Q: What chemical problem does this site pose for a binder?

A: The target, a ribosome recycling factor family protein from Gammaproteobacteria, offers a mostly helical surface where greasy side chains lie among charged and polar ones. A binder has to cover the former without leaving the latter short of partners. All structures and outcomes here come from computer modelling, and none is measured.

Q: The target sequence is: MNKQRAIAAENGITVRLPSLIHRIGRDGVNQARVLATQYRCQLQRVRRSRHWQLMGEACEVQSLCLYLKLQPESWGYLIAKLDAELALHGDKLVSIEQRLNQLVLANPSITLAELMLQTDCTLAQARMARMNTEI

The starting design, an 80-residue minibinder, is: SKEEERKLMILANKIQEQQVDRLERRLLAFKKYLEKKKASAKSKGDRKKSQMGIEEVEEVLAQNAQLKKDFLAQAKKDLQ

Here is the predicted structure of the unmutated complex.
């Protein structure tokens, strides 16, 4: 599907992850790639090197980082790299309200559970987003 | 390879299940908070507002449970 390509073009950031396999292992990289896809991010190796990069919209990268922090012992290296890059790109972060509005506009049938699952927002925030976009 | 694709699918399914379970725990904690708030409410209006919140949380819990059920059924089909 081509939807990730369109999303990655907006407010995108690139997080460099030098020697990622050596830092978190091959299984760790496979797990991280699946997680990144779940957050519409792409984790890929840079041109036949040991360096990796993670690309995605800043808000998606931030959401991924928050999820990884539920298991900080497993993801310490990746968390540190994502946090450092996010700190440099505060201007590219959209507010939770804006992200929720974008999701409702893209899928008017989205449920409150889907909104909360995708954004980690509160119930009140999800409800407000649906009310704000019903016009 | 097909074996590597199968291993990644199993991992993705596990991670998605963890996300659904995490949302359930958050919703249950919020419901418990609202139940305490309802029990200590000093006015009929405040009790009614808390009860409406509880019913909304229960609706979202049902939506999340349905998402999990549908996800698990599809995951089973994808791994066969």
């Amino acid at each position: 599907m081509n939807k990730q390509r369109a999303i990655a073009a907006e407010n995108g950031i690139t997080v460099r992850l030098p020697s990622l396999i050596h830092r978190i292992g091959r299984d760790g990289v496979n797990q991280a790639r699946v997680l990144a896809t779940q957050y519409r991010c792409q984790l890929q190796r840079v041109r036949r090197s040991r360096h990796w990069q993670l690309m995605g919209e800043a808000c998606e990268v931030q959401s991924l980082c928050l999820y990884l922090k539920l298991q900080p012992e497993s993801w310490g290296y990746l968390i540190a790299k994502l946090d450092a890059e996010l700190a440099l790109h505060g201007d590219k972060l959209v507010s939770i309200e804006q992200r929720l509005n974008q999701l409702v506009l893209a899928n008017p049938s989205i449920t409150l559970a889907e909104l909360m699952l995708q954004t980690d927002c509160t119930l009140a925030q999800a409800r407000m987003a649906r009310m704000n976009t019903e016009i | 390879s097909k074996e590597e694709e199968r291993k990644l699918m199993i991992l993705a399914n596990k991670i998605q299940e963890q996300q659904v379970d995490r949302l359930e725990r958050r919703l249950l904690a919020f419901k418990k908070y609202l139940e305490k708030k309802k029990a200590s409410a000093k006015s009929k209006g405040d009790r009614k507002k808390s009860q409406m919140g509880i019913e909304e949380v229960e609706e979202v819990l049902a939506q999340n449970a349905q998402l999990k059920k549908d996800f698990l059924a599809q995951a089973k089909k994808d791994l066969q």

In the first round, is Arg26Pro likely to strengthen binding?

A: No, it is predicted to weaken it greatly. On the binder's first helix, Arg26 forms a salt bridge with target Asp120 and a hydrogen bond to the backbone of Cys121. Proline can make neither and tends to disrupt helices, which may explain why the variant cannot be placed reliably on the target.

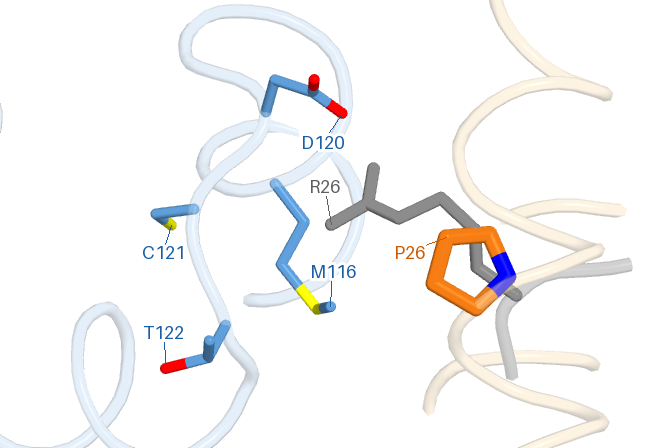
Arg26Pro is overlaid on the earlier pose near target Asp120 and Cys121, with the old side chain gray, the new one orange and target residues blue. The close-ups each come from a single predicted structure, whose polar contacts are dashed; the discussion ignores those that don't recur across predictions.

Q: Should I prioritize Asn64Asp when choosing binders to make?

A: No, predicted binding falls steeply. Asn64, on the second helix, only grazes target Ala113, and the variant's placement is uncertain. So light a contact does not explain the loss, though a new negative charge may be unwelcome here.

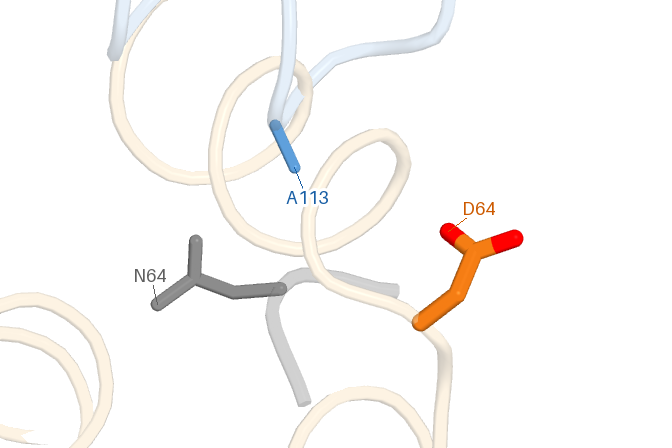
Asn64Asp is overlaid on the earlier pose beside target Ala113.

Q: Is the interaction likely to be reinforced by Leu11Asn, Val60Leu and Leu67Arg together?

A: No, likely undermined. Binder Leu11 rests against target Gln31, Val60 against Leu112 and Ala113, and Leu67 against Ala113 and Glu114. Two of these nonpolar side chains turn polar and the other grows. No dependable binding arrangement emerges, and the three effects cannot be separated.

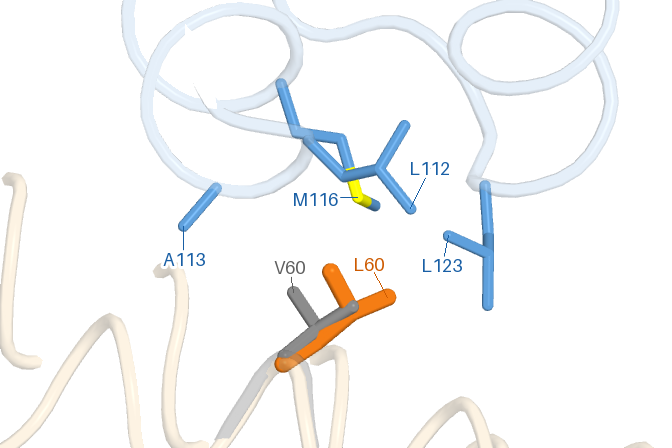
Val60Leu is overlaid on the earlier pose near target Leu112 and Ala113.

Q: Hypothetically, would Val57Thr make binding worse or better?

A: Much worse, by prediction. Val57, on the second helix, just brushes target Leu123. Threonine keeps the shape but swaps a methyl for a hydroxyl, and the modelled complex becomes uncertain. The spot may prefer nonpolar groups, but that faint contact hardly accounts for the drop.

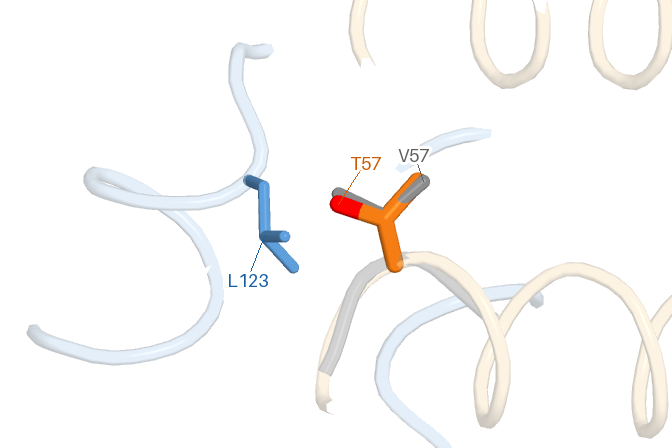
Val57Thr is overlaid on the earlier pose beside target Leu123.

Q: True or false: compared with the working design, Arg22Glu with Val60Phe and Leu67Phe changes binding very little.

A: False; predicted binding deteriorates sharply. Binder Arg22 pairs with target Asp120, so glutamate would turn attraction into repulsion. The two rings might also crowd the surface around target Ala113. With no credible placement, neither explanation can be singled out.

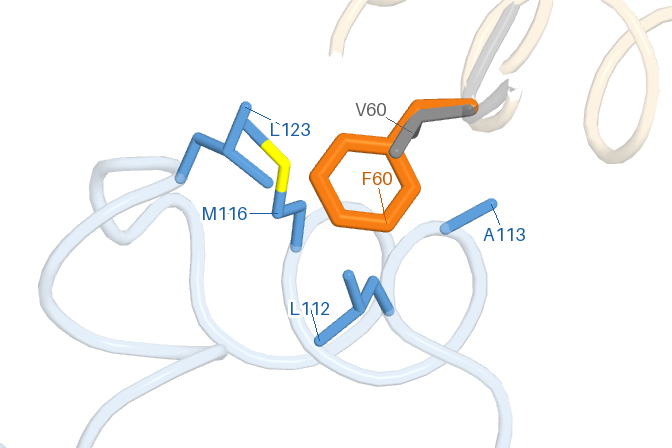
Val60Phe is overlaid on the earlier pose near target Leu112 and Ala113.

Q: Are Leu23Tyr, Arg26Ala and Leu67Phe together likely to strengthen binding?

A: No, they probably weaken it greatly, and the variant finds no clear position. Binder Leu23 nestles among target Ala113, Met116 and Leu117, where tyrosine may be too bulky. Alanine gives up Arg26's polar bonds, and Phe67 adds bulk too. Any of these could contribute.

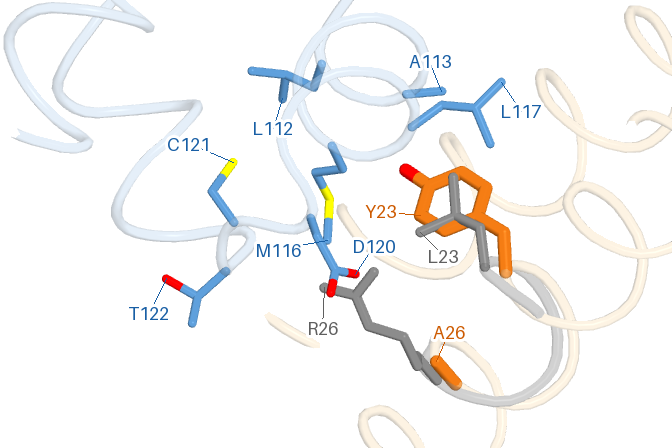
Leu23Tyr and Arg26Ala are overlaid on the earlier pose near target Met116, Leu117 and Asp120.

Q: Does Arg26Ala with Val60Leu and Asn64Asp deserve priority?

A: No, computed binding falls a long way, and the complex is poorly defined. Asn64Asp is already damaging alone, so this says little about losing Arg26's bridge to target Asp120 or enlarging Val60 beside target Leu112.

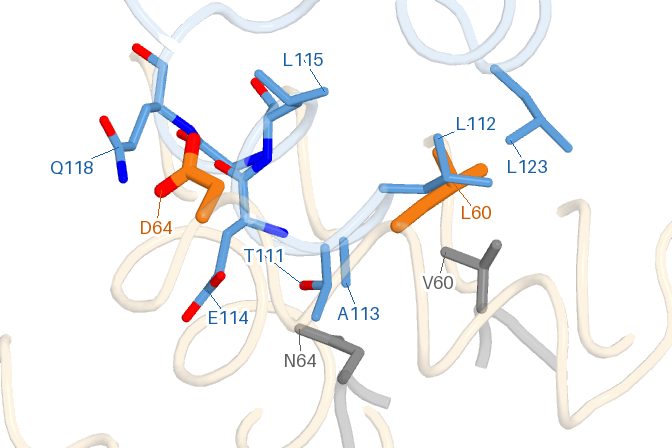
Val60Leu and Asn64Asp are overlaid on the earlier pose near target Leu112, Ala113 and Glu114.

Q: Are Leu11Lys, Leu23Gln and Lys49Ala likely to reinforce the interaction?

A: No, they likely undermine it, leaving no trustworthy placement. Binder Lys49 has no lasting target contact, whereas both leucines do. Putting a polar amide against target Met116 and Leu117 is a plausible cost, although Leu23Gln is not tested alone.

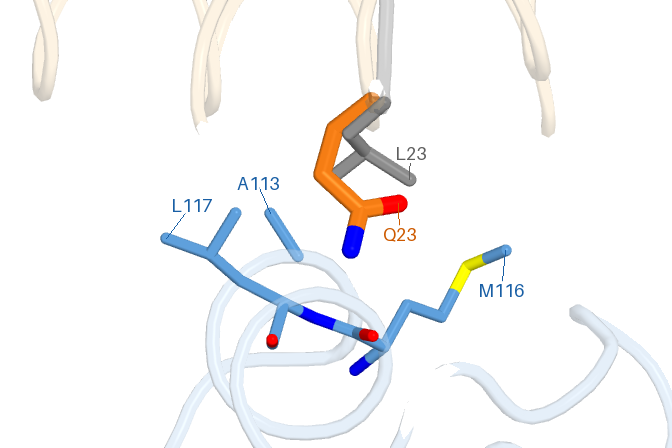
Leu23Gln is overlaid on the earlier pose near target Ala113, Met116 and Leu117.

Q: Would Val60Glu make the binder worse or better?

A: Worse, in the prediction, and its position becomes doubtful. Valine meets target Leu112 and Ala113, whose side chains offer a carboxylate no partner. Since the leucine and phenylalanine variants also lose ground, albeit alongside other mutations, a compact nonpolar residue seems to suit this spot.

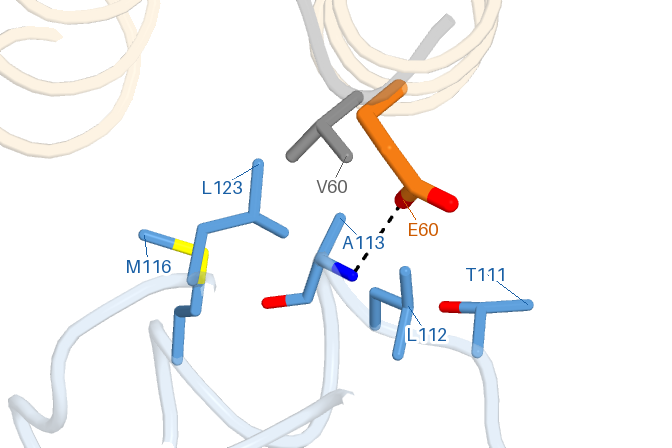
Val60Glu is shown near target Leu112 and Ala113.

Q: True or false: combining Arg22Leu, Leu23Phe and Glu56Tyr changes binding very little.

A: False; modelled binding deteriorates badly, with no settled arrangement. Binder Glu56 lies against target Leu123 and pairs with Arg127. The mutations remove the charges behind both that salt bridge and Arg22's, while enlarging Leu23, so the cause may be shared.

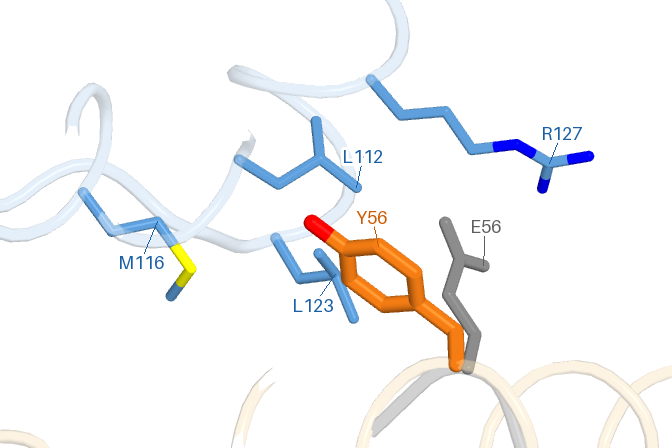
Glu56Tyr is overlaid on the earlier pose near target Leu123 and Arg127.

Q: Is the set Leu8Met, Arg26Lys and Val60Ile likely to strengthen binding?

A: No, it probably weakens it. Binder Leu8 sits against target Asn30 and Val34. All three substitutions preserve chemical character, yet the variant has no reliable placement. Exact shape may matter at one or more of these positions.

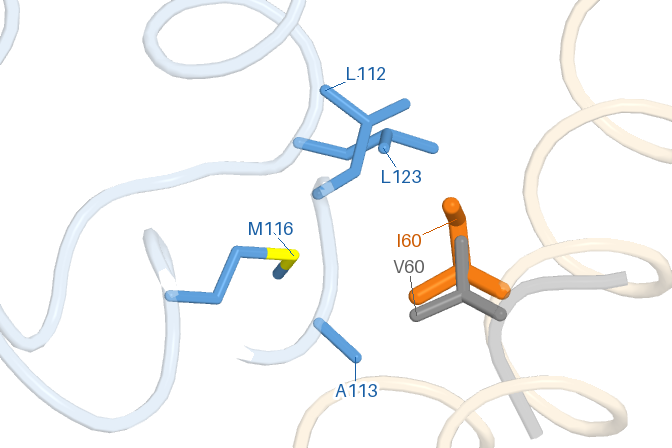
Val60Ile is shown near target Leu112 and Ala113.

Q: Should I prioritize Arg22Glu with Leu27Gln and Glu56Asp?

A: No, expected binding drops heavily and the docking is uncertain. Glu22 would face the like charge of target Asp120, Gln27 replaces a leucine touching target Met116, and the shorter Asp56 may struggle to reach target Arg127. Their shares are unknown.

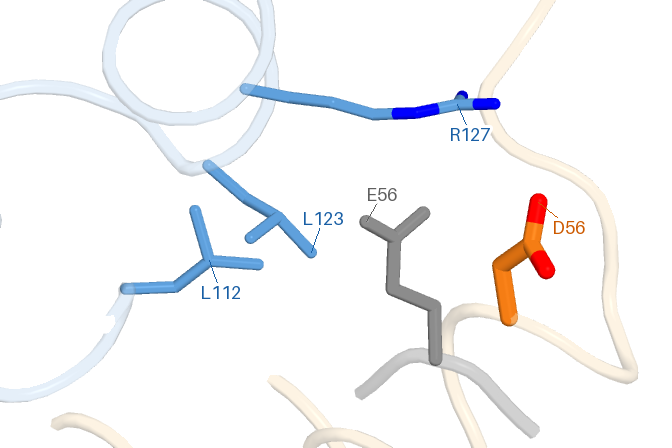
Glu56Asp is overlaid on the earlier pose near target Leu123 and Arg127.

Q: Is the interaction likely to be reinforced by Ile15Phe, Gln18Glu and Asp70Asn?

A: Yes, likely reinforced by a large margin, and this becomes the working design. On the first helix, Ile15 touches target Leu35, while Phe15 reaches Gln38, Tyr39 and Tyr67. Binder position 18 skims target Tyr67 either way, and position 70 stays off the interface.

Nearby, binder Leu8 gains contact with target Gln31 and Leu11 with Val34, although binder Glu4 comes close to the similarly charged Asp27. A ring settling among tyrosines is the most plausible source of the gain, but the three mutations are not separated.

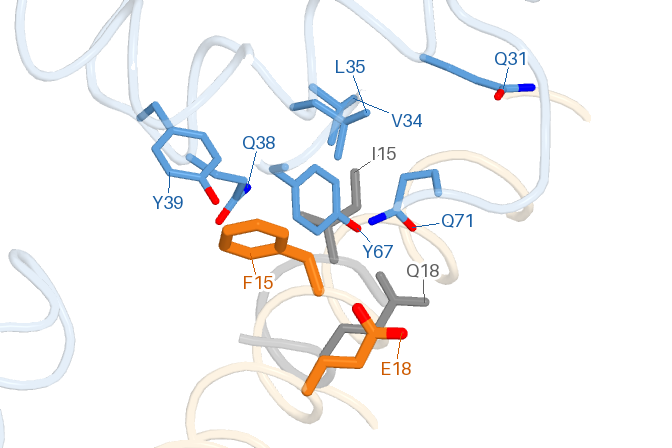
Ile15Phe and Gln18Glu are shown near target Leu35, Gln38, Tyr39 and Tyr67.

Q: On this new working design, would Gln19Ala, Arg26Lys and Val57Ile make binding worse or better?

A: Far worse, as modelled. Binder Gln19 now lightly touches target Tyr39, Tyr67 and Leu117, and alanine keeps only the last. Lys26 retains both polar bonds but loses arginine's snug fit against target Asp120, while Ile57 grazes Leu123 as valine does. Binder Arg22 also loses its salt bridge, though Leu67 gains contact with target Ala113. A weaker hold on Asp120 may be part of the cost.

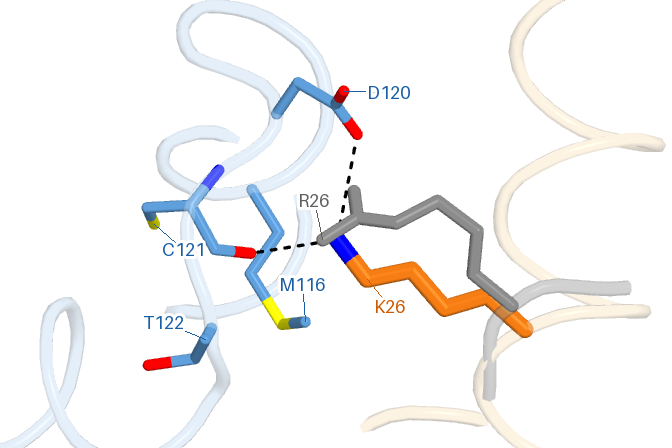
Arg26Lys is shown near target Asp120 and Cys121.

Q: True or false: Arg22Tyr changes binding very little.

A: False; predicted binding deteriorates greatly. The salt bridge to target Asp120 gives way to a glancing touch. Binder Gln19 gains contacts with target Tyr39 and Tyr67, and Leu67 with Ala113, but the recent gains at Leu8 and Leu11 vanish, as does Glu4's approach to Asp27. Every variant lacking Arg22 fares badly, suggesting that its positive charge matters.

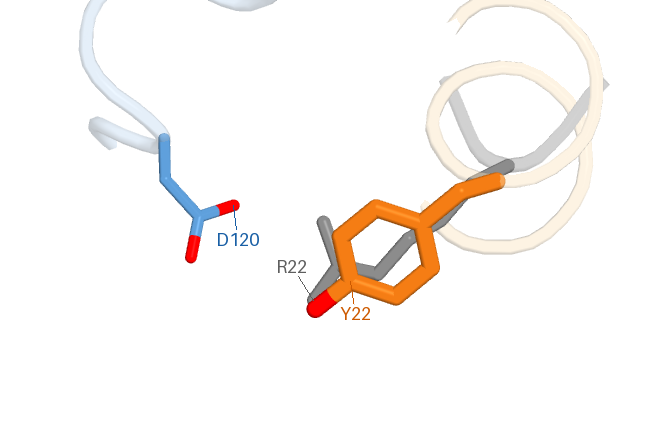
Arg22Tyr is shown beside target Asp120.

Q: Is Gln19Val likely to strengthen binding?

A: No, it probably weakens it. Valine presses more firmly against target Leu117 but loses the light contacts with Tyr39 and Tyr67. Alanine loses those too, so a longer, polar side chain may better suit the tyrosines.

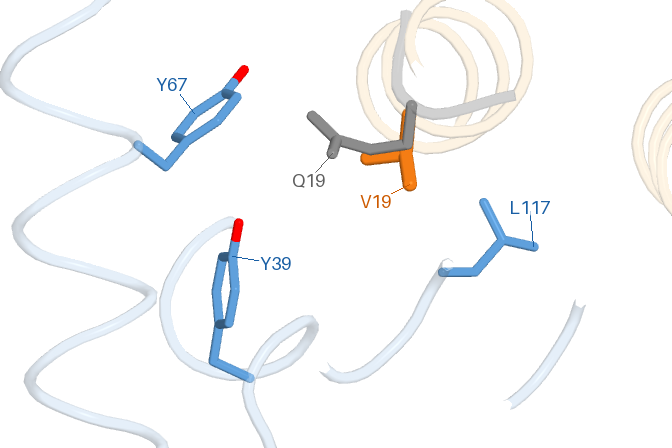
Gln19Val is shown near target Tyr39, Tyr67 and Leu117.

Q: Should Lys32Glu with Val60Phe and Gln63Glu be a priority?

A: No, computed binding falls sharply, without a convincing placement. Binder Lys32 makes no steady contact, but Gln63 lies against target Thr111 and Ala113 and hydrogen-bonds to the latter's backbone. Glutamate changes that bonding chemistry, and Phe60 may crowd its surroundings. Neither effect is isolated.

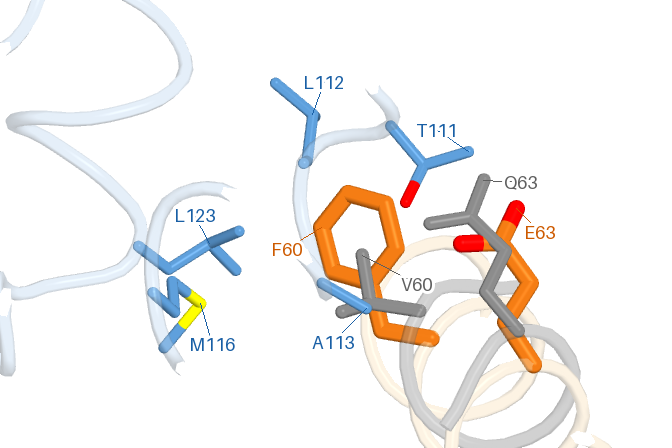
Val60Phe and Gln63Glu are shown near target Thr111, Leu112 and Ala113.

Q: Is the interaction likely to be reinforced by Glu4Met?

A: No, likely left about as is, so the working design keeps Glu4. Methionine removes the like-charge pairing with target Asp27 but only brushes Asp27 and Asn30. Perhaps water already screens that repulsion near the end of the binder's helix.

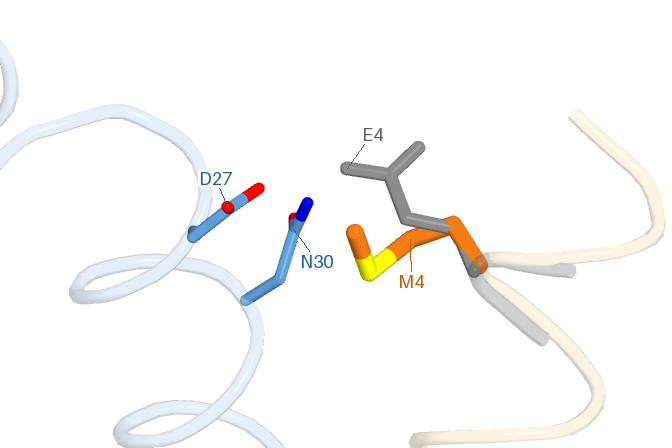
Glu4Met is shown near target Asp27 and Asn30.

Q: Would Val20Arg make this binder worse or better?

A: Better, by prediction, and it joins the working design. Arg20, on the first helix, rests against target Leu117 just as valine does, presumably through its hydrocarbon stem. Binder Gln16 gains a hydrogen bond to target Gln38 and Leu67 gains contact with Ala113, while Leu8 loses Gln31 and Leu11 loses Leu35. Arginine forms no salt bridge, so the benefit may come from a small shift in fit.

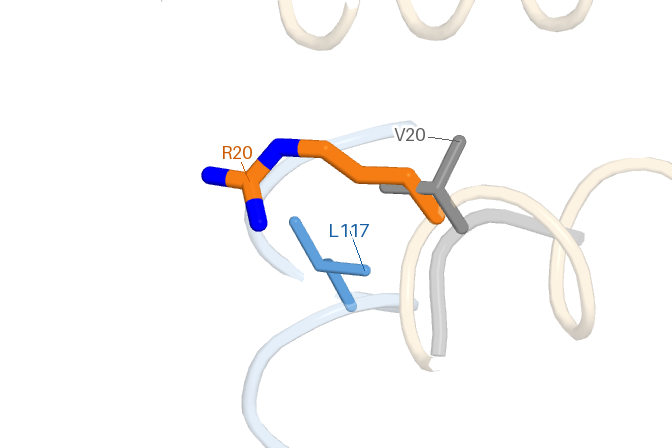
Val20Arg is shown beside target Leu117.

Q: Which design comes out best overall?

A: The one carrying Ile15Phe, Gln18Glu, Val20Arg and Asp70Asn. It is predicted to bind far better than the start, with a confidently modelled interface.

Its sequence is: SKEEERKLMILANKFQEEQRDRLERRLLAFKKYLEKKKASAKSKGDRKKSQMGIEEVEEVLAQNAQLKKNFLAQAKKDLQ

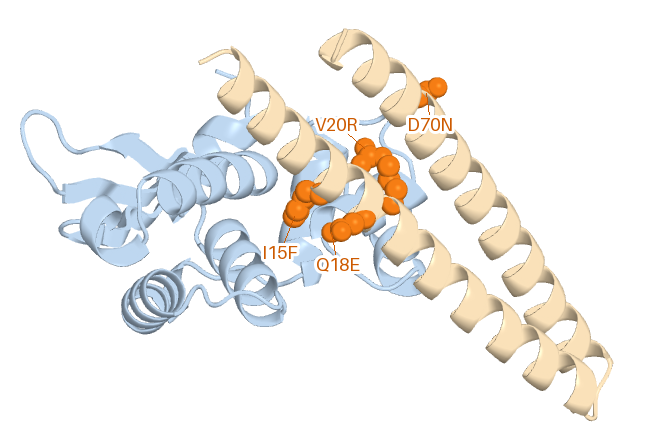
The final complex has the target in pale blue, the binder in pale orange and the side chains that differ from the start as orange spheres.

Q: What does this target want from a binder?

A: The predictions favor an aromatic ring at binder position 15 against target Leu35, Gln38, Tyr39 and Tyr67, though that gain comes with two companion mutations. Leu8 and Leu11 cover target Val34, Gln16 bonds to Gln38, and position 19 does best as glutamine. Around target Met116 and Leu117, they favor leucines at 23 and 27, with arginine over valine at 20. Arg22 and Arg26 together hold target Asp120.

On the second helix, they favor Glu56 opposite target Arg127, valines at 57 and 60, neutral amides at 63 and 64, and Leu67 against target Ala113, with the evidence for 56, 63 and 67 coming only from combined mutations. They argue against proline at 26, losing the positive charge at 22, threonine at 57, acids at 60 or 64 and, more tentatively, bulky rings at 23, 60 or 67.